# Tuning a nanobody against a Fur family regulator

The target, a Fur family transcriptional regulator from Sulfolobaceae: MEVELANILRSHGLKVTPQRLSILRILYKGGHFSGEQIYNELKKSEPSISLSTVYNTLNSLTEAGILNAFEINGITWYEIKRDLHINVYCQDTNQIIDITNIDLKFLYEELEKMGIYTKTLNIVAIAECSKLLRENQIGTS

The starting nanobody: QVQLQESGGGLVQAGGSLRLSCAVSGISVKDAIMYWYRQAPGKQRELVAIILENGKKVKADSAKGRFTISRDNTKNTVYLQMDNLKPEDTAVYYCNARKGKDSYWGQGTQVTVSS

Here is the predicted structure of the unmutated complex.
Amino acid sequence: MEVELANILRSHGLKVTPQRLSILRILYKGGHFSGEQIYNELKKSEPSISLSTVYNTLNSLTEAGILNAFEINGITWYEIKRDLHINVYCQDTNQIIDITNIDLKFLYEELEKMGIYTKTLNIVAIAECSKLLRENQIGTS
Amino acid sequence: QVQLQESGGGLVQAGGSLRLSCAVSGISVKDAIMYWYRQAPGKQRELVAIILENGKKVKADSAKGRFTISRDNTKNTVYLQMDNLKPEDTAVYYCNARKGKDSYWGQGTQVTVSS
């Protein structure tokens, strides 16, 4: 784990620091986090961590291409950067769900047919999910 | 097209004050996380201050509380108030906007603090 995270940082041109490793450990467990959620999680084990350090680290990891960031209701959320997927914000449960079982390659193909060569594509769905989540008892993200 | 333009830098004597401005076009400053960074010659860029989308201000340790970020949504401008300036504050100051995946940087403004 620690060697793999350090290699990720180096491969993206970043020095290995304890703050970068700590934030990556949280995000590599999966899910989506706001900067304040990451801060609150880190303070449990690193009580001296500052909010400014967390946001600065998230900004640099996103700039380097290690993290993806997206907006829901005026708040920035972070996740490990990966293949195109759909982030679903469930308004009724206040949860974020990843949809990864749909082949989305056709979106790039259709844009290319129009002469649009996409540099980035983020898909956020705003939805109500309570019937599905209750029946499946899906946890929070 | 998103553009960030810093201004308000210059030469100031130690103990003095400056207010830097970052005029933003193409996005609303209220929709982004806005940062101030600085970089002195031969040193790494360091964080100075943050203002979050909801207006929460976050000070970095680098200025020991002497610098305050603020935002004017009607002018679409972010400010850095720098008080009790010291020679070690001499640097190029940059504003940065994080709007989701997108990151935008200004070209910087020089601040020089003489003893």

The site spans a helical face of the target, including S52, Y55, N56, N59 and E63, and neighbouring strands carrying A69, E71 and T76. Numbering runs sequentially along each chain, not by an antibody scheme. All structures and binding effects here come from computation, not experiment. Each round mutates the parent, the best nanobody so far.

## 1. What does Y to L at position 35 do?

In CDR1, Y35 rests against target Y55 and N59 and hydrogen-bonds to the Y55 backbone.

Prediction: Affinity is much lower, and no reliable pose emerges. Leucine lacks both the ring and the hydroxyl, and either may matter.

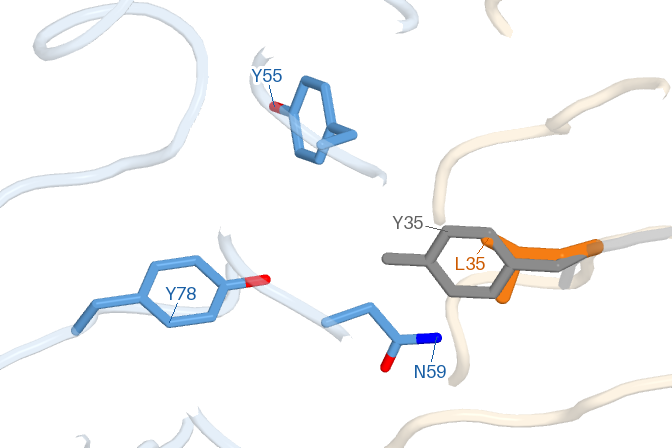
Y to L at position 35, overlaid on the parent's pose near target Y55, N59 and Y78, with the old side chain gray, the new orange and the target blue. Each close-up shows one of several predicted models, with close polar atoms joined by dashes; a bond that most other predictions lack is treated as absent in the text.

## 2. How does G to D at position 100 fare?

G100, in CDR3, only grazes target A69, F70, E71 and T76.

Prediction: The variant binds far worse and has no dependable placement. Aspartate may crowd the strand or repel target E71.

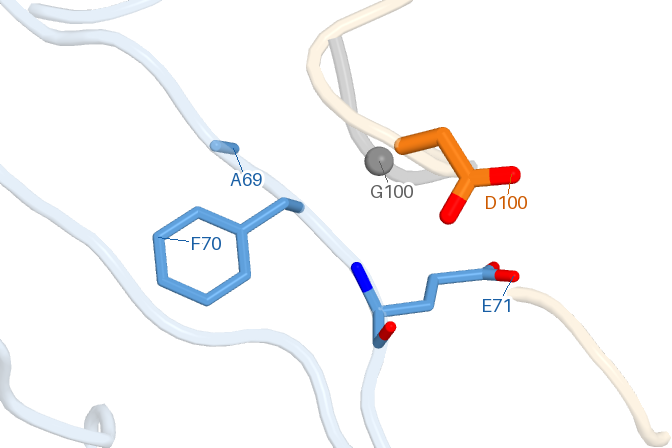
G to D at position 100, overlaid on the parent's pose beside target A69, F70 and E71.

## 3. What about L to Q at position 52 with G to M at position 100?

L52, in CDR2, leans on target Y55, while G100 skims the strand.

Prediction: Affinity drops sharply, leaving the pose uncertain. Either mutation could be responsible, though trouble with both D and M suggests that position 100 has little room.

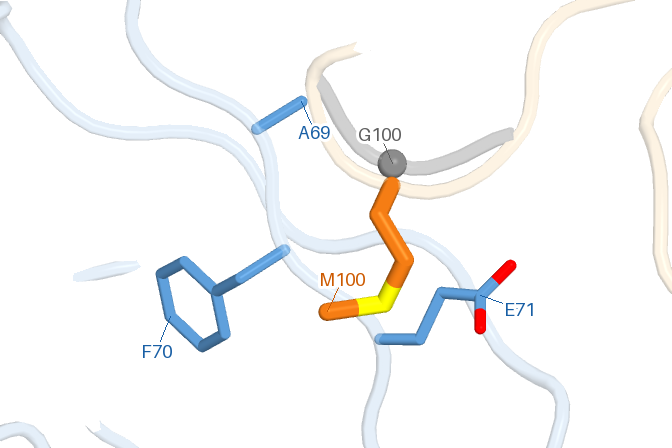
G to M at position 100, overlaid on the parent's pose near target A69, F70 and E71.

## 4. What follows from K to D at position 101?

K101, in CDR3, touches target T120 and forms a backbone-to-backbone hydrogen bond with A69.

Prediction: Binding is much weaker, with no convincing pose. Aspartate may bring an unwelcome negative charge to the strand's edge.

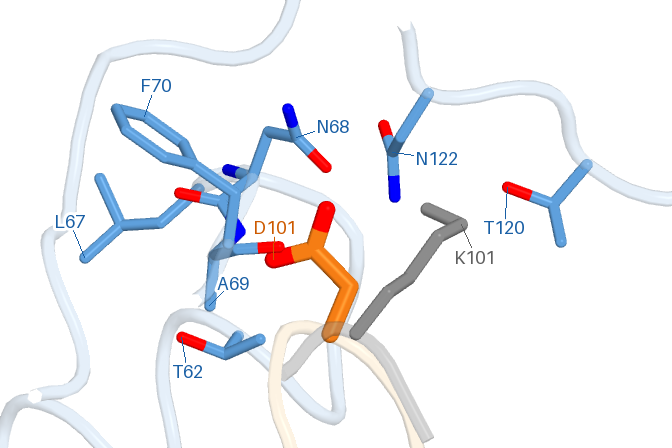
K to D at position 101, overlaid on the parent's pose near target N68, A69 and T120.

## 5. How does K to S at position 56 play out?

K56, in CDR2, forms a salt bridge with target E36.

Prediction: The nanobody binds far worse. It adopts another pose, where S56 just brushes target T100, N101 and I102. The salt bridge probably helps set the original orientation.

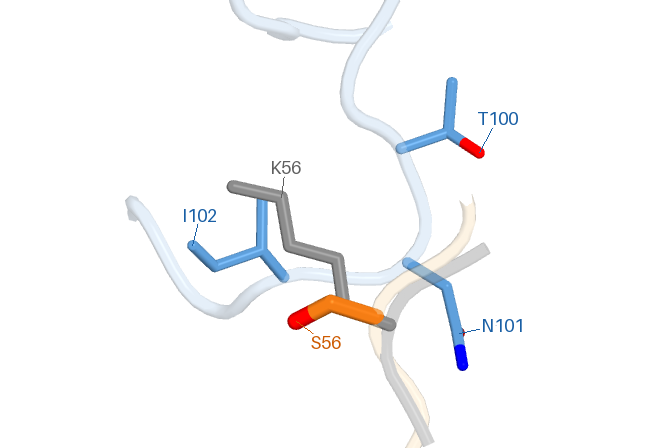
K to S at position 56 near target T100, N101 and I102, with the parent laid onto the new pose.

## 6. What happens with L to F at position 52?

Here the leucine against target Y55 changes alone.

Prediction: Affinity is much lower, and the pose is unresolved. Phenylalanine is also hydrophobic, so size or shape is the likely problem.

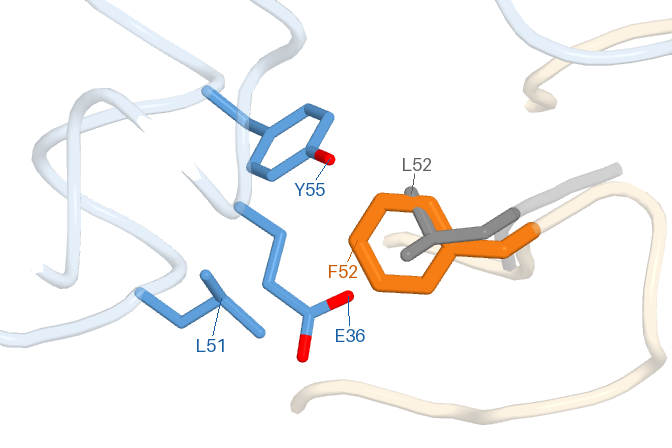
L to F at position 52, with target E36, L51 and Y55.

## 7. And V to I at position 58?

V58, in CDR2, sits against target L51 and S52.

Prediction: The variant binds better and becomes the parent. I58 keeps those contacts and reaches target Y55, although binder Y35 stops packing against that residue. The extra carbon plausibly fills a small gap.

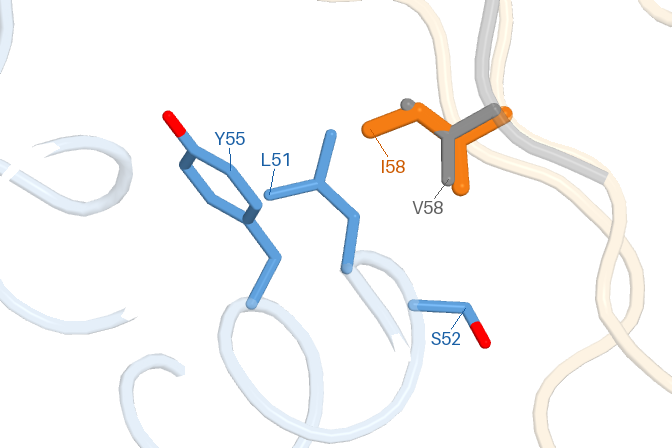
V to I at position 58, with target L51, S52 and Y55.

## 8. What comes of I to W at position 50 with E to W at position 53?

Both lie in CDR2. I50 contacts target S52 and Y55, while E53 touches G74 and hydrogen-bonds to the side chain and backbone of T76.

Prediction: Affinity falls steeply, and no trustworthy pose is found. Crowding or lost hydrogen bonds could explain it, but the mutations cannot be separated.

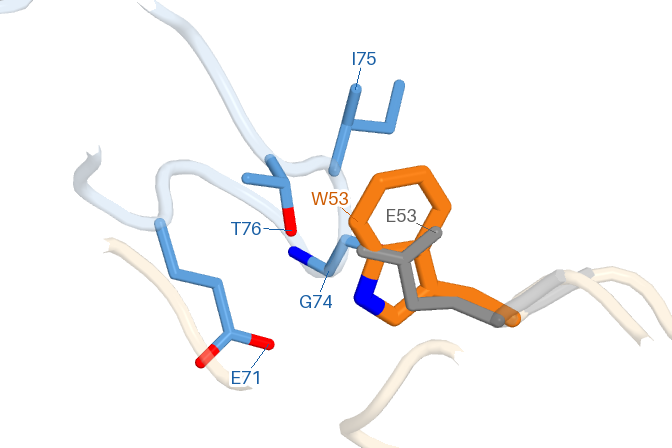
E to W at position 53, overlaid on the parent's pose near target G74, I75 and T76.

## 9. What about K to S at position 101 with S to T at position 103?

K101 pairs with the target's A69 backbone and touches T120. S103, also in CDR3, hydrogen-bonds to target E63.

Prediction: Affinity is higher, and both mutations carry forward. S101 keeps the backbone pairing and adds hydrogen bonds to target N68 and the A69 backbone. T103 rests against E63 without the hydrogen bond.

Nearby, binder G100 gains a backbone hydrogen bond to target E71, and K99 packs against E71. Binder Y35 regains its Y55 packing, while R98 loses a salt bridge to E63. The loop seems to sit more snugly along the strand, though neither mutation can claim sole credit.

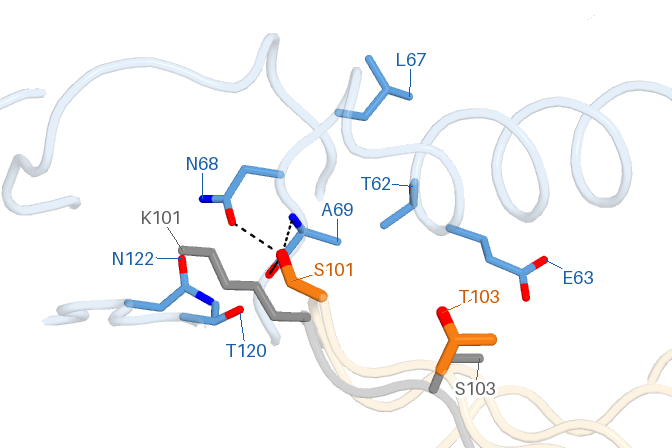
K to S at position 101 and S to T at position 103, with target E63, N68 and A69.

## 10. How do L to Y at position 52 and S to N at position 101 fare?

L52 contacts target Y55, and S101 bonds to N68 and A69.

Prediction: The pair binds much worse, without a credible pose. Tyrosine may misfit as phenylalanine seems to, so asparagine's own effect is unknown.

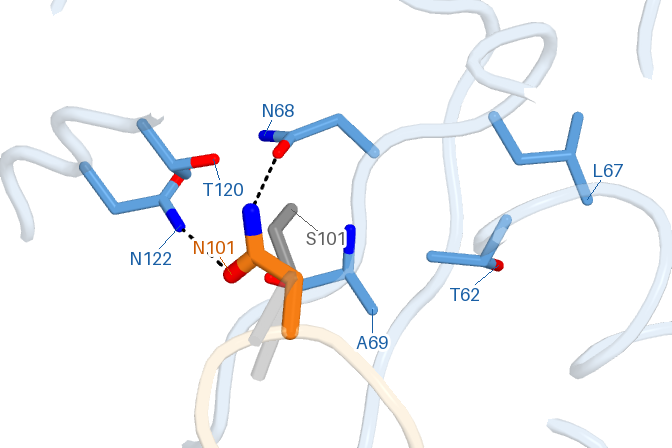
S to N at position 101, near target N68 and A69.

## 11. What do I to L at position 58 and R to I at position 98 do?

I58 meets target L51, S52 and Y55. R98, in CDR3, touches T62 and hydrogen-bonds to the side chain and backbone of N59.

Prediction: Affinity is far lower. L58 keeps the same partners, but I98 merely rests on N59. Binder Y35 loses its Y55 packing, and K99 and G100 loosen from target E71. Losing arginine's hydrogen bonds is the likelier cause, though it is not tested alone.

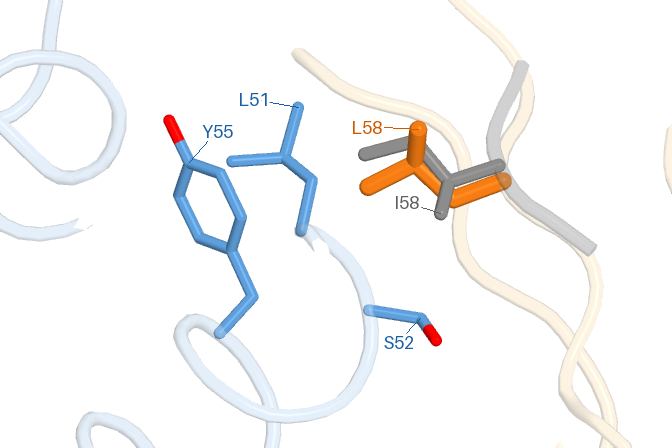
I to L at position 58, with target L51, S52 and Y55.

## 12. What happens with K to L at position 99?

K99, in CDR3, lies against target E71 and forms a salt bridge with it.

Prediction: Affinity is about the same, and the parent stays. L99 makes no lasting contact, and binder G100 loses its bond to E71. These interactions apparently add little, perhaps because water competes for them.

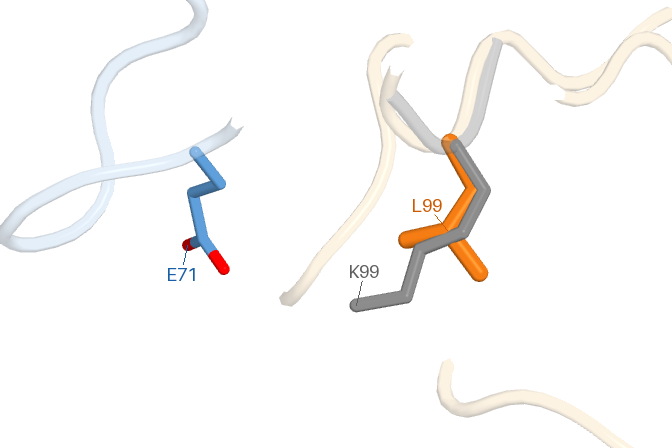
K to L at position 99, beside target E71.

## 13. And L to N at position 52?

L52 still provides a nonpolar contact with target Y55.

Prediction: Binding weakens greatly, and the placement is unreliable. Asparagine is close to leucine in size but polar. Together with round 6, this suggests that both shape and hydrophobicity count.

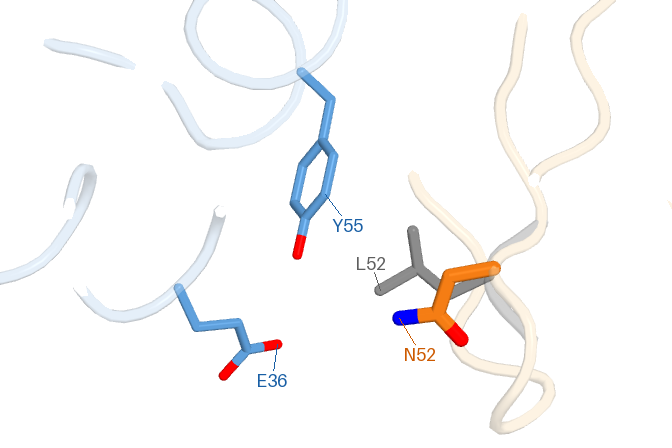
L to N at position 52, overlaid on the parent's pose near target E36 and Y55.

## 14. What follows from I to M at position 58 with S to I at position 101?

I58 nestles against target L51, S52 and Y55, and S101 bonds to N68 and A69.

Prediction: The variant binds far worse, with no settled pose. Methionine is more flexible and isoleucine lacks serine's hydroxyl, so either could contribute.

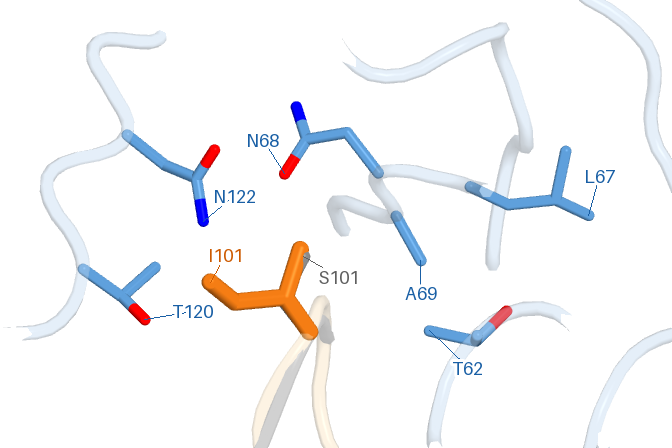
S to I at position 101, overlaid on the parent's pose near target N68 and A69.

## 15. How do E to Y at position 53 and S to L at position 101 play out?

E53 touches target G74 and I75 and hydrogen-bonds to T76. S101 bonds to N68 and A69.

Prediction: Affinity is much lower. Y53 retains only G74, while L101 lies against N68, T120 and N122. Binder K99 also stops packing against E71. Both mutated positions lose their hydrogen bonds, which added bulk apparently cannot replace.

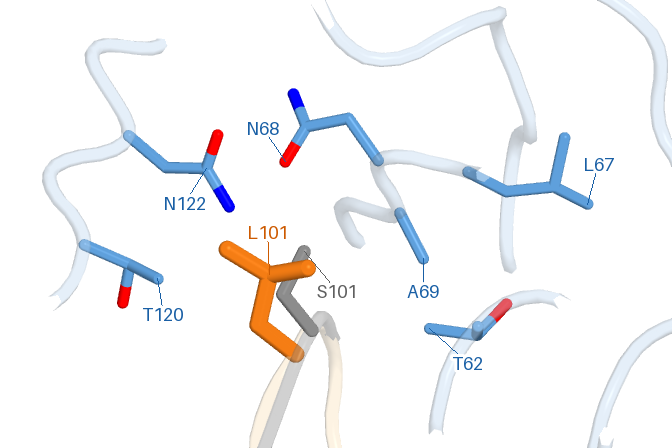
S to L at position 101, with target N68, A69, T120 and N122.

## 16. What does I to L at position 33 do?

I33, in CDR1, contacts target Y55 and T76.

Prediction: Binding is essentially unchanged, so I33 stays. L33 touches only T76, and binder Y35 loses its hydrogen bond to the Y55 backbone. That hints that round 1 owes more to the missing ring than to the hydroxyl.

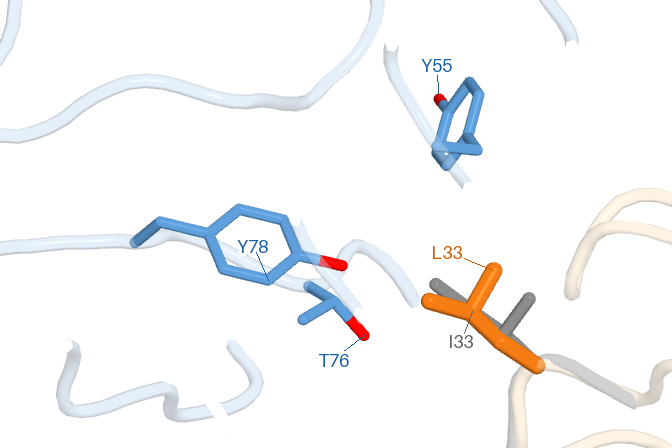
I to L at position 33, with target Y55, T76 and Y78.

## 17. What comes of K to I at position 56 with K to L at position 99?

These lysines form salt bridges with target E36 and E71, respectively.

Prediction: The nanobody binds much worse. Its pose shifts, putting I56 against target I102, and L99 has no stable partner. Since the position 99 mutation is neutral alone, losing K56 is the probable cause, echoing round 5.

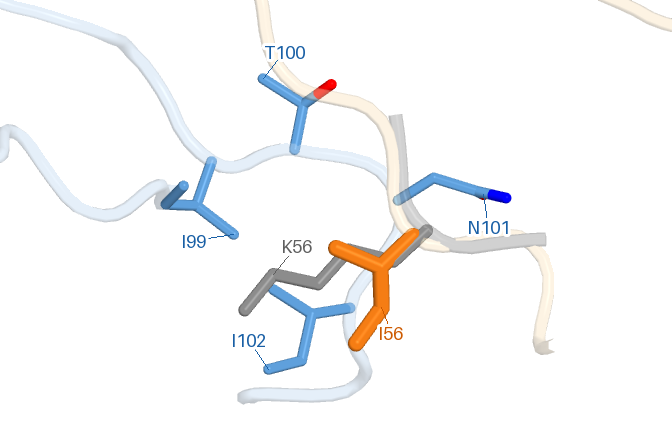
K to I at position 56 near target I99, T100, N101 and I102, with the parent laid onto the new pose.

## 18. How do D to N at position 31 and N to K at position 96 fare?

D31, in CDR1, grazes target E71. N96, in CDR3, hydrogen-bonds to target N59.

Prediction: Affinity is far lower. N31 still grazes E71, and K96 keeps a bond to N59 while adding a salt bridge to E63. However, binder Y35 loses its contacts with Y55 and N59. The longer lysine may displace it, though the mutations are not tested separately.

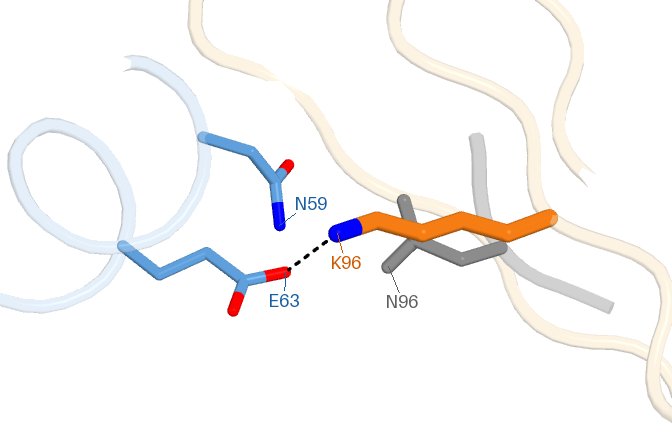
N to K at position 96, with target N59 and E63.

## What this target wants

The best design combines V to I at position 58, K to S at position 101 and S to T at position 103. It is predicted to bind better than the start, with a confidently modelled interface.

Its sequence: QVQLQESGGGLVQAGGSLRLSCAVSGISVKDAIMYWYRQAPGKQRELVAIILENGKKIKADSAKGRFTISRDNTKNTVYLQMDNLKPEDTAVYYCNARKGSDTYWGQGTQVTVSS

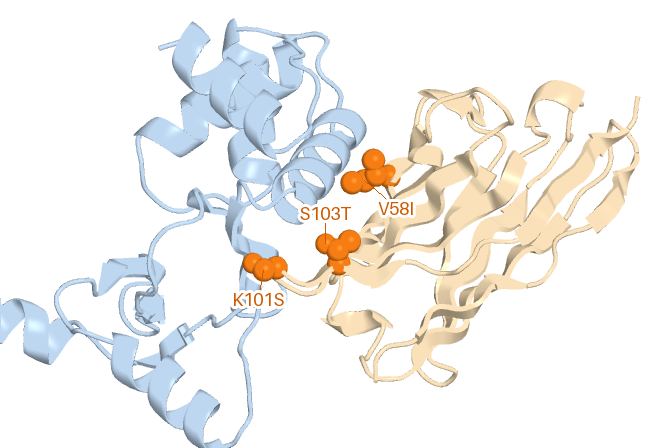
The final complex, with the target pale blue, the binder pale orange and the mutated side chains as orange spheres.

On the target's helical face, the predictions favor a close hydrophobic fit around Y55, supplied by binder Y35, I50, L52 and I58. They favor keeping K56 opposite target E36, and polar partners for target N59, such as binder N96 and R98. Framework Y37, L47 and W105 also contact this face but are untested.

Along the strands, the favored arrangement has binder E53 hydrogen-bonding to target T76, glycine at position 100, and a small hydroxyl-bearing S101 beside target N68 and A69, accompanied by T103. Binder positions 33 and 99 tolerate leucine.

The predictions argue against aromatic or polar replacements for L52, leucine in place of Y35, aspartate at position 100 or 101, and removing the lysine at position 56.